User: The target is an acyl carrier protein from Alphaproteobacteria: MTTDPNRLLAALHEAVAEVNLSLPPERQIATDPDAVLYGEGSPLDSLGLVNFVMAAEQHVGDATGLDIVLASEAAMSRKRSPYRSLRSLADYAAECAAGAQQA
The starting design is an 86-residue minibinder: NNEDDEDTEKLLKELKKEAEKAYKELLEEAPNLSEDTVLRKLNAIRIIGLVLLMDKVPNEDDEKVKEKLEKEFDKLYKEALEKIKN

Predicted structure:
Amino acid sequence: MTTDPNRLLAALHEAVAEVNLSLPPERQIATDPDAVLYGEGSPLDSLGLVNFVMAAEQHVGDATGLDIVLASEAAMSRKRSPYRSLRSLADYAAECAAGAQQA
Amino acid sequence: NNEDDEDTEKLLKELKKEAEKAYKELLEEAPNLSEDTVLRKLNAIRIIGLVLLMDKVPNEDDEKVKEKLEKEFDKLYKEALEKIKN
């Protein structure tokens, strides 16, 4: 089983660290897995969220050895946005990876 | 009844403003980015904008709303692409 959400969350934390190097201190992404990633109460605007999701794709791909796309239309079929938090994004990434393995 | 249509139009306008802001910021960054990176960001803004919209729109009877929103975001994408080429 290569789609452990804890490993994917660790990959997302690596993406947070990378992206935070490019952000001013007041715009840096929180490391708390349950913190809101975008919208009111979040340091990210829409472009910032895009930049983070693209970094997350790279780190998740490195961790799994799979080509996983997180900014994809598959996210549109969910009832809630997977981009709400690091935890929801890690769960989404695990679902995407599981689908890629079992298809 | 025009109340449902009016609420949808307000939501569309607000989400379009957010997407337009993101595209404007991308245009300001574009001279410092590779063309491939710019094109990937253009598409990601469209997809993430649509996902944010679906999170706010009831999805029970809204196939027409979804199609309208996809067309509006495709238009914003194409307009931003033209500006980047110029």
What does the site look like?

Model: The binder's second helix lies across a hydrophobic patch, with binder I48 against target L49, V50, V53 and Y83, and binder V51 against target A75, M76, S81 and Y83. Around it, binder K41 hydrogen-bonds to target N51, while binder R46 and D55 form salt bridges with target E73 and R80, respectively. Every structure, gain, loss and tie described here is computed rather than measured.

User: For binding to the target, is the I45R variant an upgrade or a downgrade?

Model: A predicted downgrade, so the starting design remains the current lead. Binder I45 only grazes target L47 and V50, whereas arginine rests against V50. Placing a charge beside this nonpolar surface probably costs more than the closer contact returns.

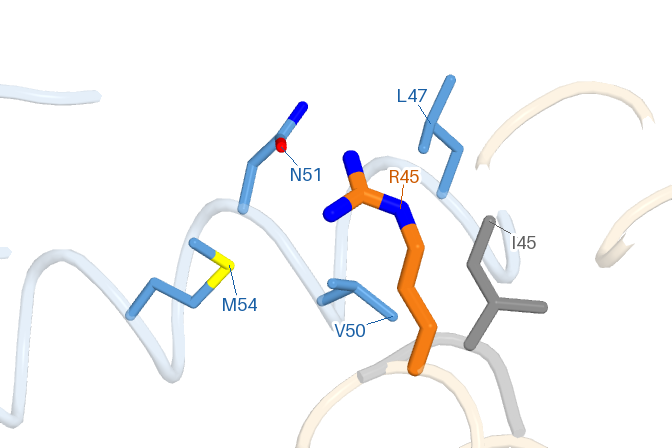
Binder I45R near target L47, V50, N51 and M54, with the old side chain gray, the new one orange and target residues blue. These views use one predicted model apiece and draw its polar contacts as dashes; the text follows the consensus of the predictions, so the two can differ.

User: Does L26F/I47L compromise binding relative to the current lead?

Model: No, it is predicted to match the lead, which stays. Binder position 26 just brushes target L47 with either side chain. At binder position 47, packing shifts from target A71 and S72 to S72 and E73, plausibly an even trade between residues of equal size.

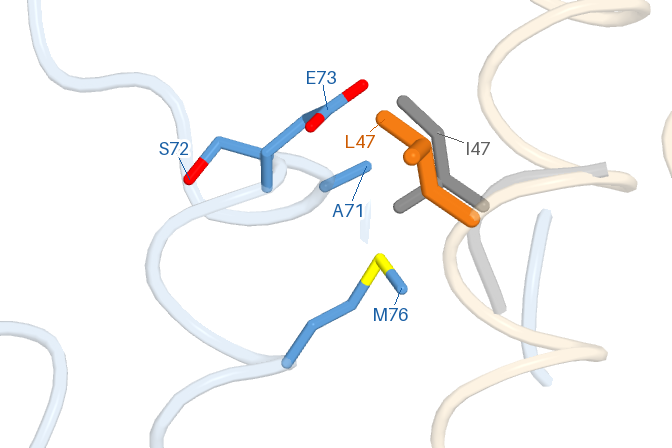
Binder I47L beside target A71, S72, E73 and M76.

User: What happens to binding if we go with L52K?

Model: Predicted binding improves, and L52K joins the current lead. Like the leucine, binder K52 lies against target Y38, but it adds a hydrogen bond to target S46. Lysine may suit this spot because its carbon chain preserves the packing while its amine reaches a polar partner.

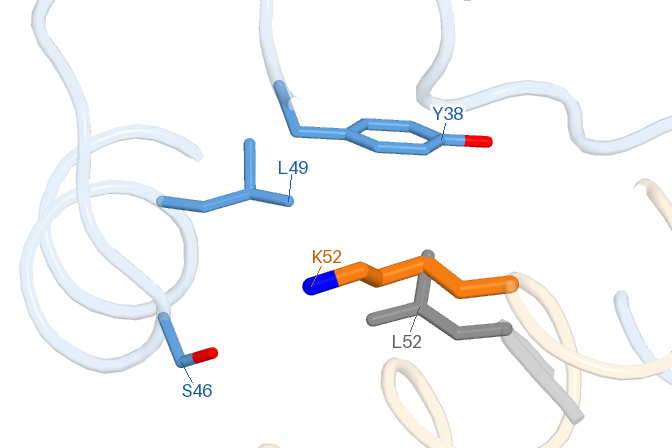
Binder L52K with target Y38, S46 and L49.

User: Any binding penalty from M54I in the binder?

Model: None is predicted, and no bonus either, so the lead keeps methionine. Both side chains sit against target M76, which seems to accept either nonpolar shape.

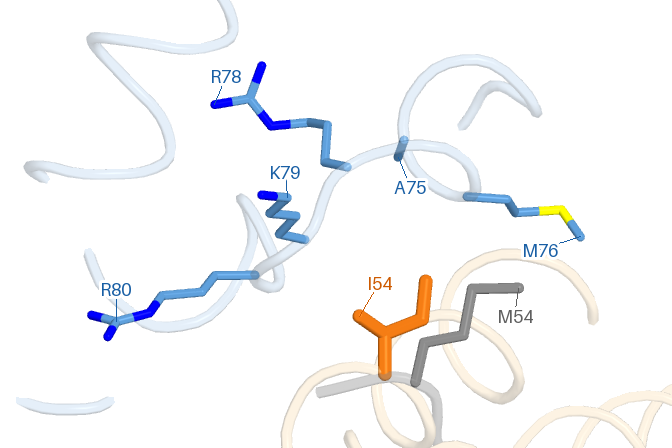
Binder M54I near target A75, M76, R78, K79 and R80.

User: Is I45F tolerated without loss of affinity?

Model: No, computed affinity drops, and binder I45 stays. The ring presses on target S46 and V50, where isoleucine has only light contact with target L47 and V50. Meanwhile, binder A44 trades target V50 for target M54. Since arginine also loses here, the shared problem may be bulk that changes how the helix sits.

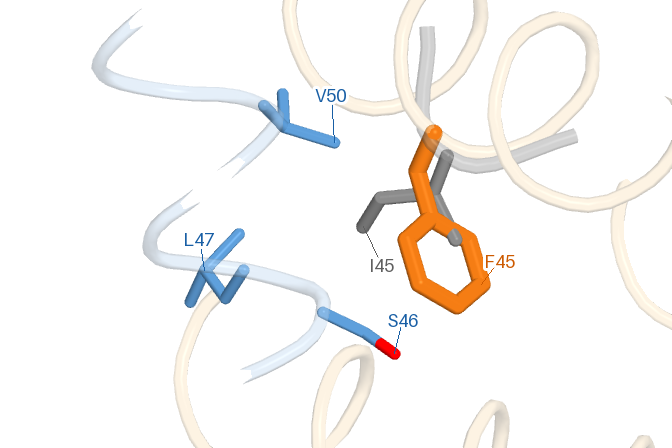
Binder I45F beside target S46, L47 and V50.

User: Is R40K a favourable change for binding the target?

Model: It is neutral in the predictions and is not carried forward. Lysine keeps binder R40's packing against target M54 but loses its salt bridge to target E57. A bridge gained between binder D55 and target R80 may compensate.

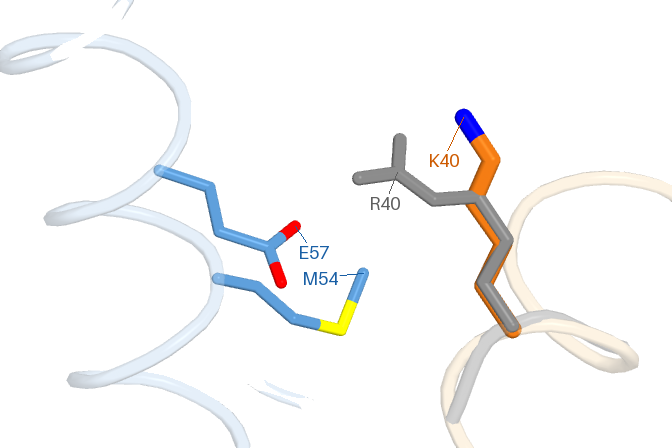
Binder R40K with target M54 and E57.

User: Is K66R an upgrade or a downgrade?

Model: Neither; it is a predicted sideways move, and the lead stands. Binder position 66, on the third helix, only skims target M76 with either residue, and its charge stays the same.

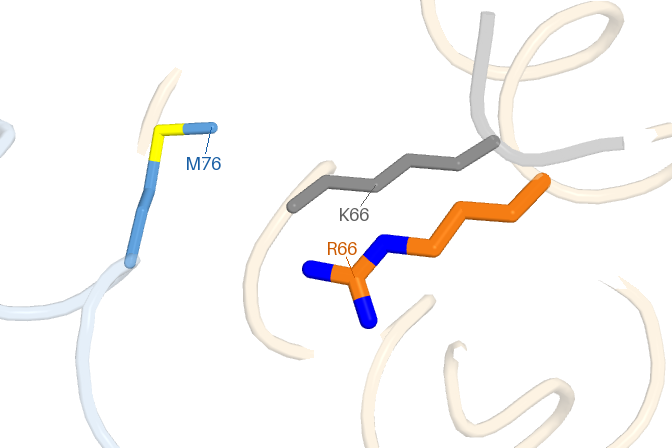
Binder K66R near target M76, with the old binder laid onto the new pose.

User: Does E60K compromise binding?

Model: No, it is a large predicted improvement, and the current lead becomes L52K/E60K. Binder E60 sits in a loop without a lasting target contact, whereas lysine hydrogen-bonds to the backbone of target K79. The substitution also removes a negative charge, so this round alone cannot say whether gaining lysine or losing glutamate matters more.

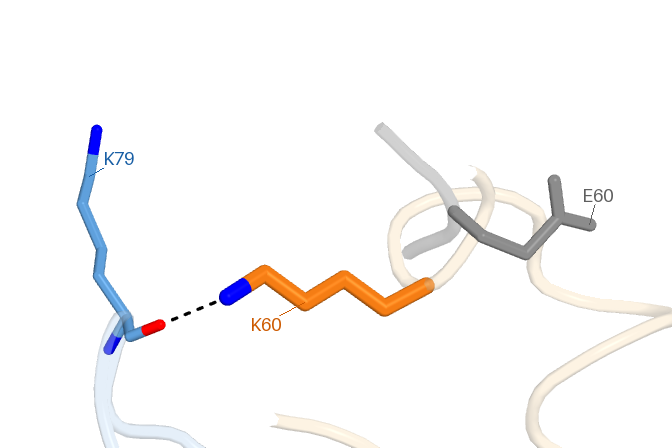
Binder E60K beside target K79.

User: What happens to binding with I47Y/K52F?

Model: Modelled binding gets much weaker, so neither is kept. Binder Y47 holds on to target S72 and E73 but loses A71, while binder F52 retains target Y38 and adds G39. The salt bridge from binder R46 to target E73 disappears, as do binder I48's packing with target V53 and binder D55's hydrogen bond to target Y38. The rings may crowd their neighbours, though this pair does not separate their effects.

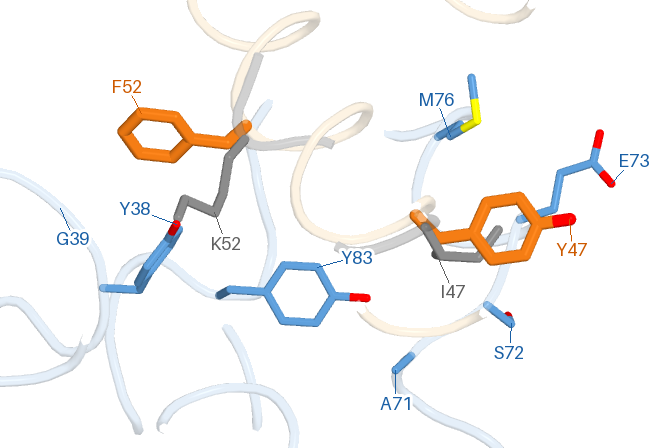
Binder I47Y/K52F among target Y38, G39, A71, S72 and E73.

User: Any binding penalty from K41E?

Model: Yes, a predicted penalty, so the lead is unchanged. Binder K41 hydrogen-bonds to target N51 and lies along target M54, while glutamate hardly reaches either. The shorter, acidic side chain apparently cannot replace lysine's combination of a long nonpolar stem and a hydrogen-donating tip.

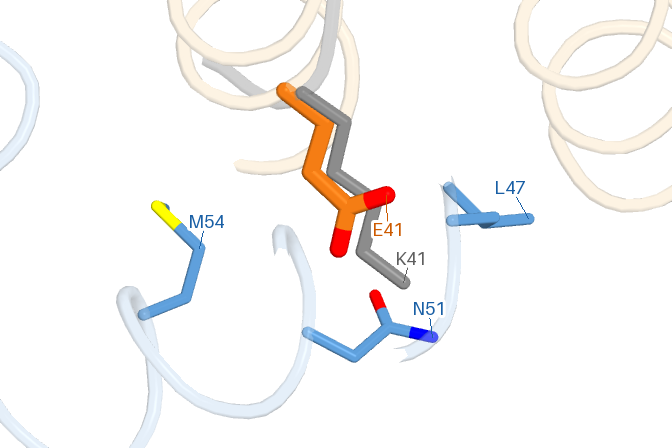
Binder K41E near target L47, N51 and M54.

User: Is K41S/I47Y tolerated without loss of affinity?

Model: No, affinity is expected to fall, and the pair is dropped. Binder S41 gives up the hydrogen bond to target N51 and the packing with target M54, probably because it is too short. Binder Y47 keeps target A71, S72 and E73 and adds M76, but binder R46 again loses its salt bridge. Either substitution could contribute.

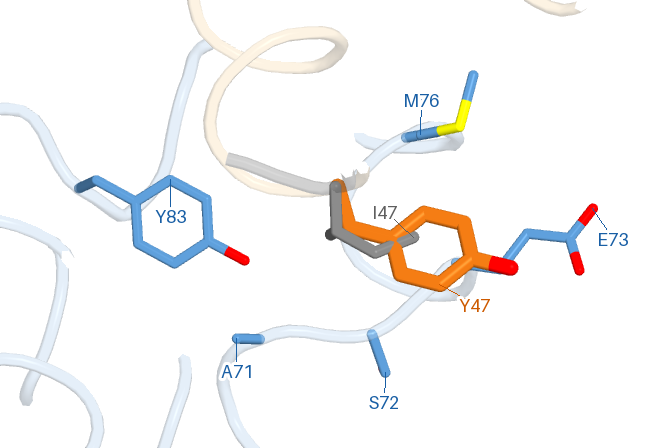
Binder I47Y with target A71, S72, E73, M76 and Y83.

User: Is I47Y on its own a favourable change?

Model: No, it is predicted to be unfavourable, and binder I47 stays. Tyrosine meets the same target residues as isoleucine, A71, S72 and E73, yet binder R46 loses its bridge to target E73 and binder D55 its hydrogen bond to target Y38. Both losses recur in all three Y47 variants, suggesting that the ring disturbs other contacts. The steeper drop with I47Y/K52F implies that K52F adds a cost, at least alongside tyrosine.

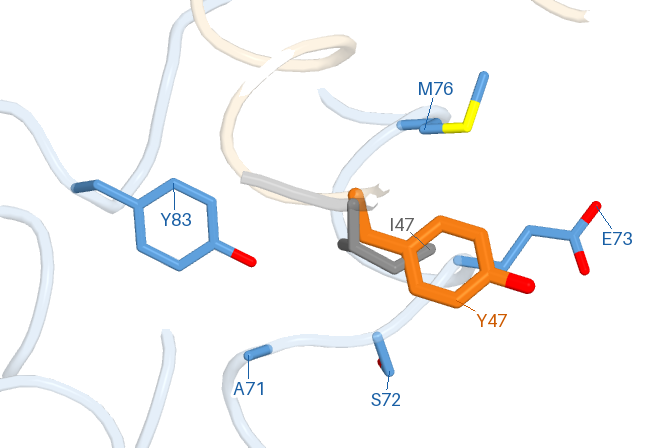
Binder I47Y beside target A71, S72, E73, M76 and Y83.

User: Is the K60A variant an upgrade or a downgrade?

Model: Neither; predicted binding is about the same, and the lead keeps K60. Alanine loses the hydrogen bond to the backbone of target K79, so that bond appears dispensable. The large gain from E60K therefore probably comes from removing glutamate, although the contacts do not show why it is unwelcome.

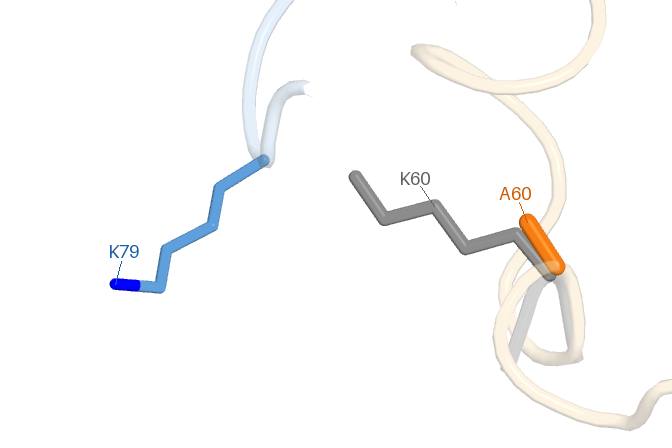
Binder K60A near target K79.

User: Does R46E/K52D compromise binding relative to the current lead?

Model: Yes, it compromises predicted binding and is set aside. Binder E46 has no stable target contact, where arginine pairs with target E73. Binder D52 still lies against target Y38 and adds a hydrogen bond to target S81. Replacing E73's positive partner with another acid is a plausible cause, but the two substitutions are not separated here.

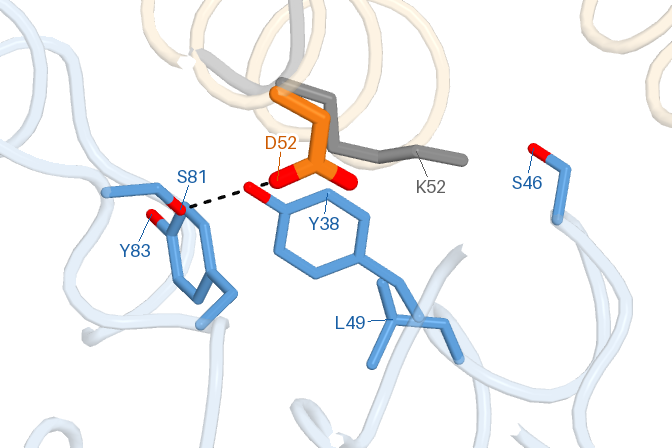
Binder K52D among target Y38, S46, L49, S81 and Y83.

User: What happens to binding if we go with R46F?

Model: It gets weaker in the predictions, so binder R46 stays. Phenylalanine cannot form the salt bridge to target E73 and finds no steady contact in its place. Binder D55 also loses its hydrogen bond to target Y38. This single substitution suggests that position 46 needs its positive charge, and that size alone is not enough.

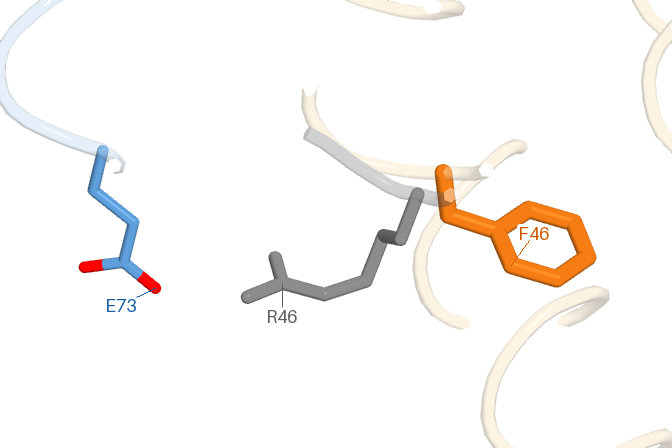
Binder R46F beside target E73.

User: Any binding penalty from D7I/I84F?

Model: None; it is a predicted bonus, and both enter the current lead. Binder positions 7 and 84, on the first and third helices, have no persistent target contact before or after. Binder A22 gains packing against target S46, but the contacts do not clearly explain the improvement. A subtle adjustment of the helical bundle is possible, and neither substitution can be credited alone.

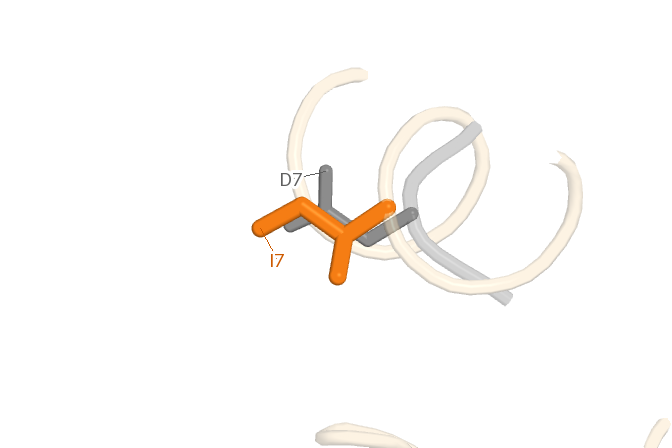
Binder D7I, with no target residue close enough to be drawn.

User: Is R46M/I48M tolerated without loss of affinity?

Model: No, modelled affinity falls, and the lead holds. Uncharged binder M46 loses the bridge to target E73. Binder M48 still nestles against target L49, V50, V53 and Y83 but no longer against A71. The missing bridge fits the other losses at position 46, so the effect of I48M itself remains uncertain.

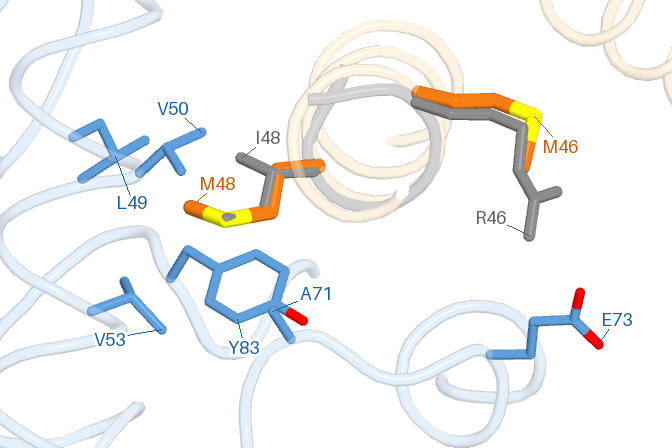
Binder R46M/I48M with target L49, V50, V53, A71, E73 and Y83.

User: Which design comes out best overall?

Model: The D7I/L52K/E60K/I84F variant, which is predicted to bind far better than the start and has a confidently modelled interface. Its sequence is: NNEDDEITEKLLKELKKEAEKAYKELLEEAPNLSEDTVLRKLNAIRIIGLVKLMDKVPNKDDEKVKEKLEKEFDKLYKEALEKFKN

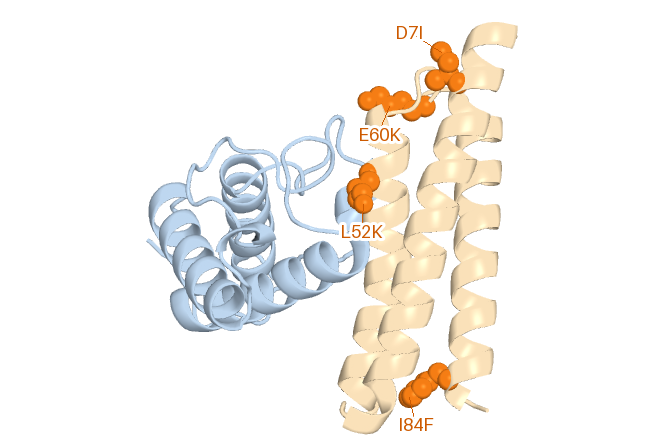
The whole final complex, with the target pale blue, the binder pale orange and the D7I/L52K/E60K/I84F side chains as orange spheres.

User: What does this target want from a binder?

Model: The predictions favour a helix with a nonpolar centre and long, positively charged side chains around it. Binder I48, L50 and V51 cover the patch formed by target L49, V50, V53, M76 and Y83, though no round isolates their contributions. At binder positions 45 and 47, modest aliphatic residues fare best: isoleucine at both, with leucine apparently acceptable at 47.

Around that centre, the predictions favour binder R46 paired with target E73, binder K41 reaching target N51 and M54, and binder K52 against target Y38. Binder position 40 accepts arginine or lysine, and position 60 lysine or alanine. Away from the interface, D7I/I84F helps as a pair.

On the binder, avoid glutamate at 41 or 60, bulky residues at 45, tyrosine at 47, and loss of the positive charge at 46. A larger side chain that touches more of the target can still lower predicted affinity, so check which neighbouring contacts survive it.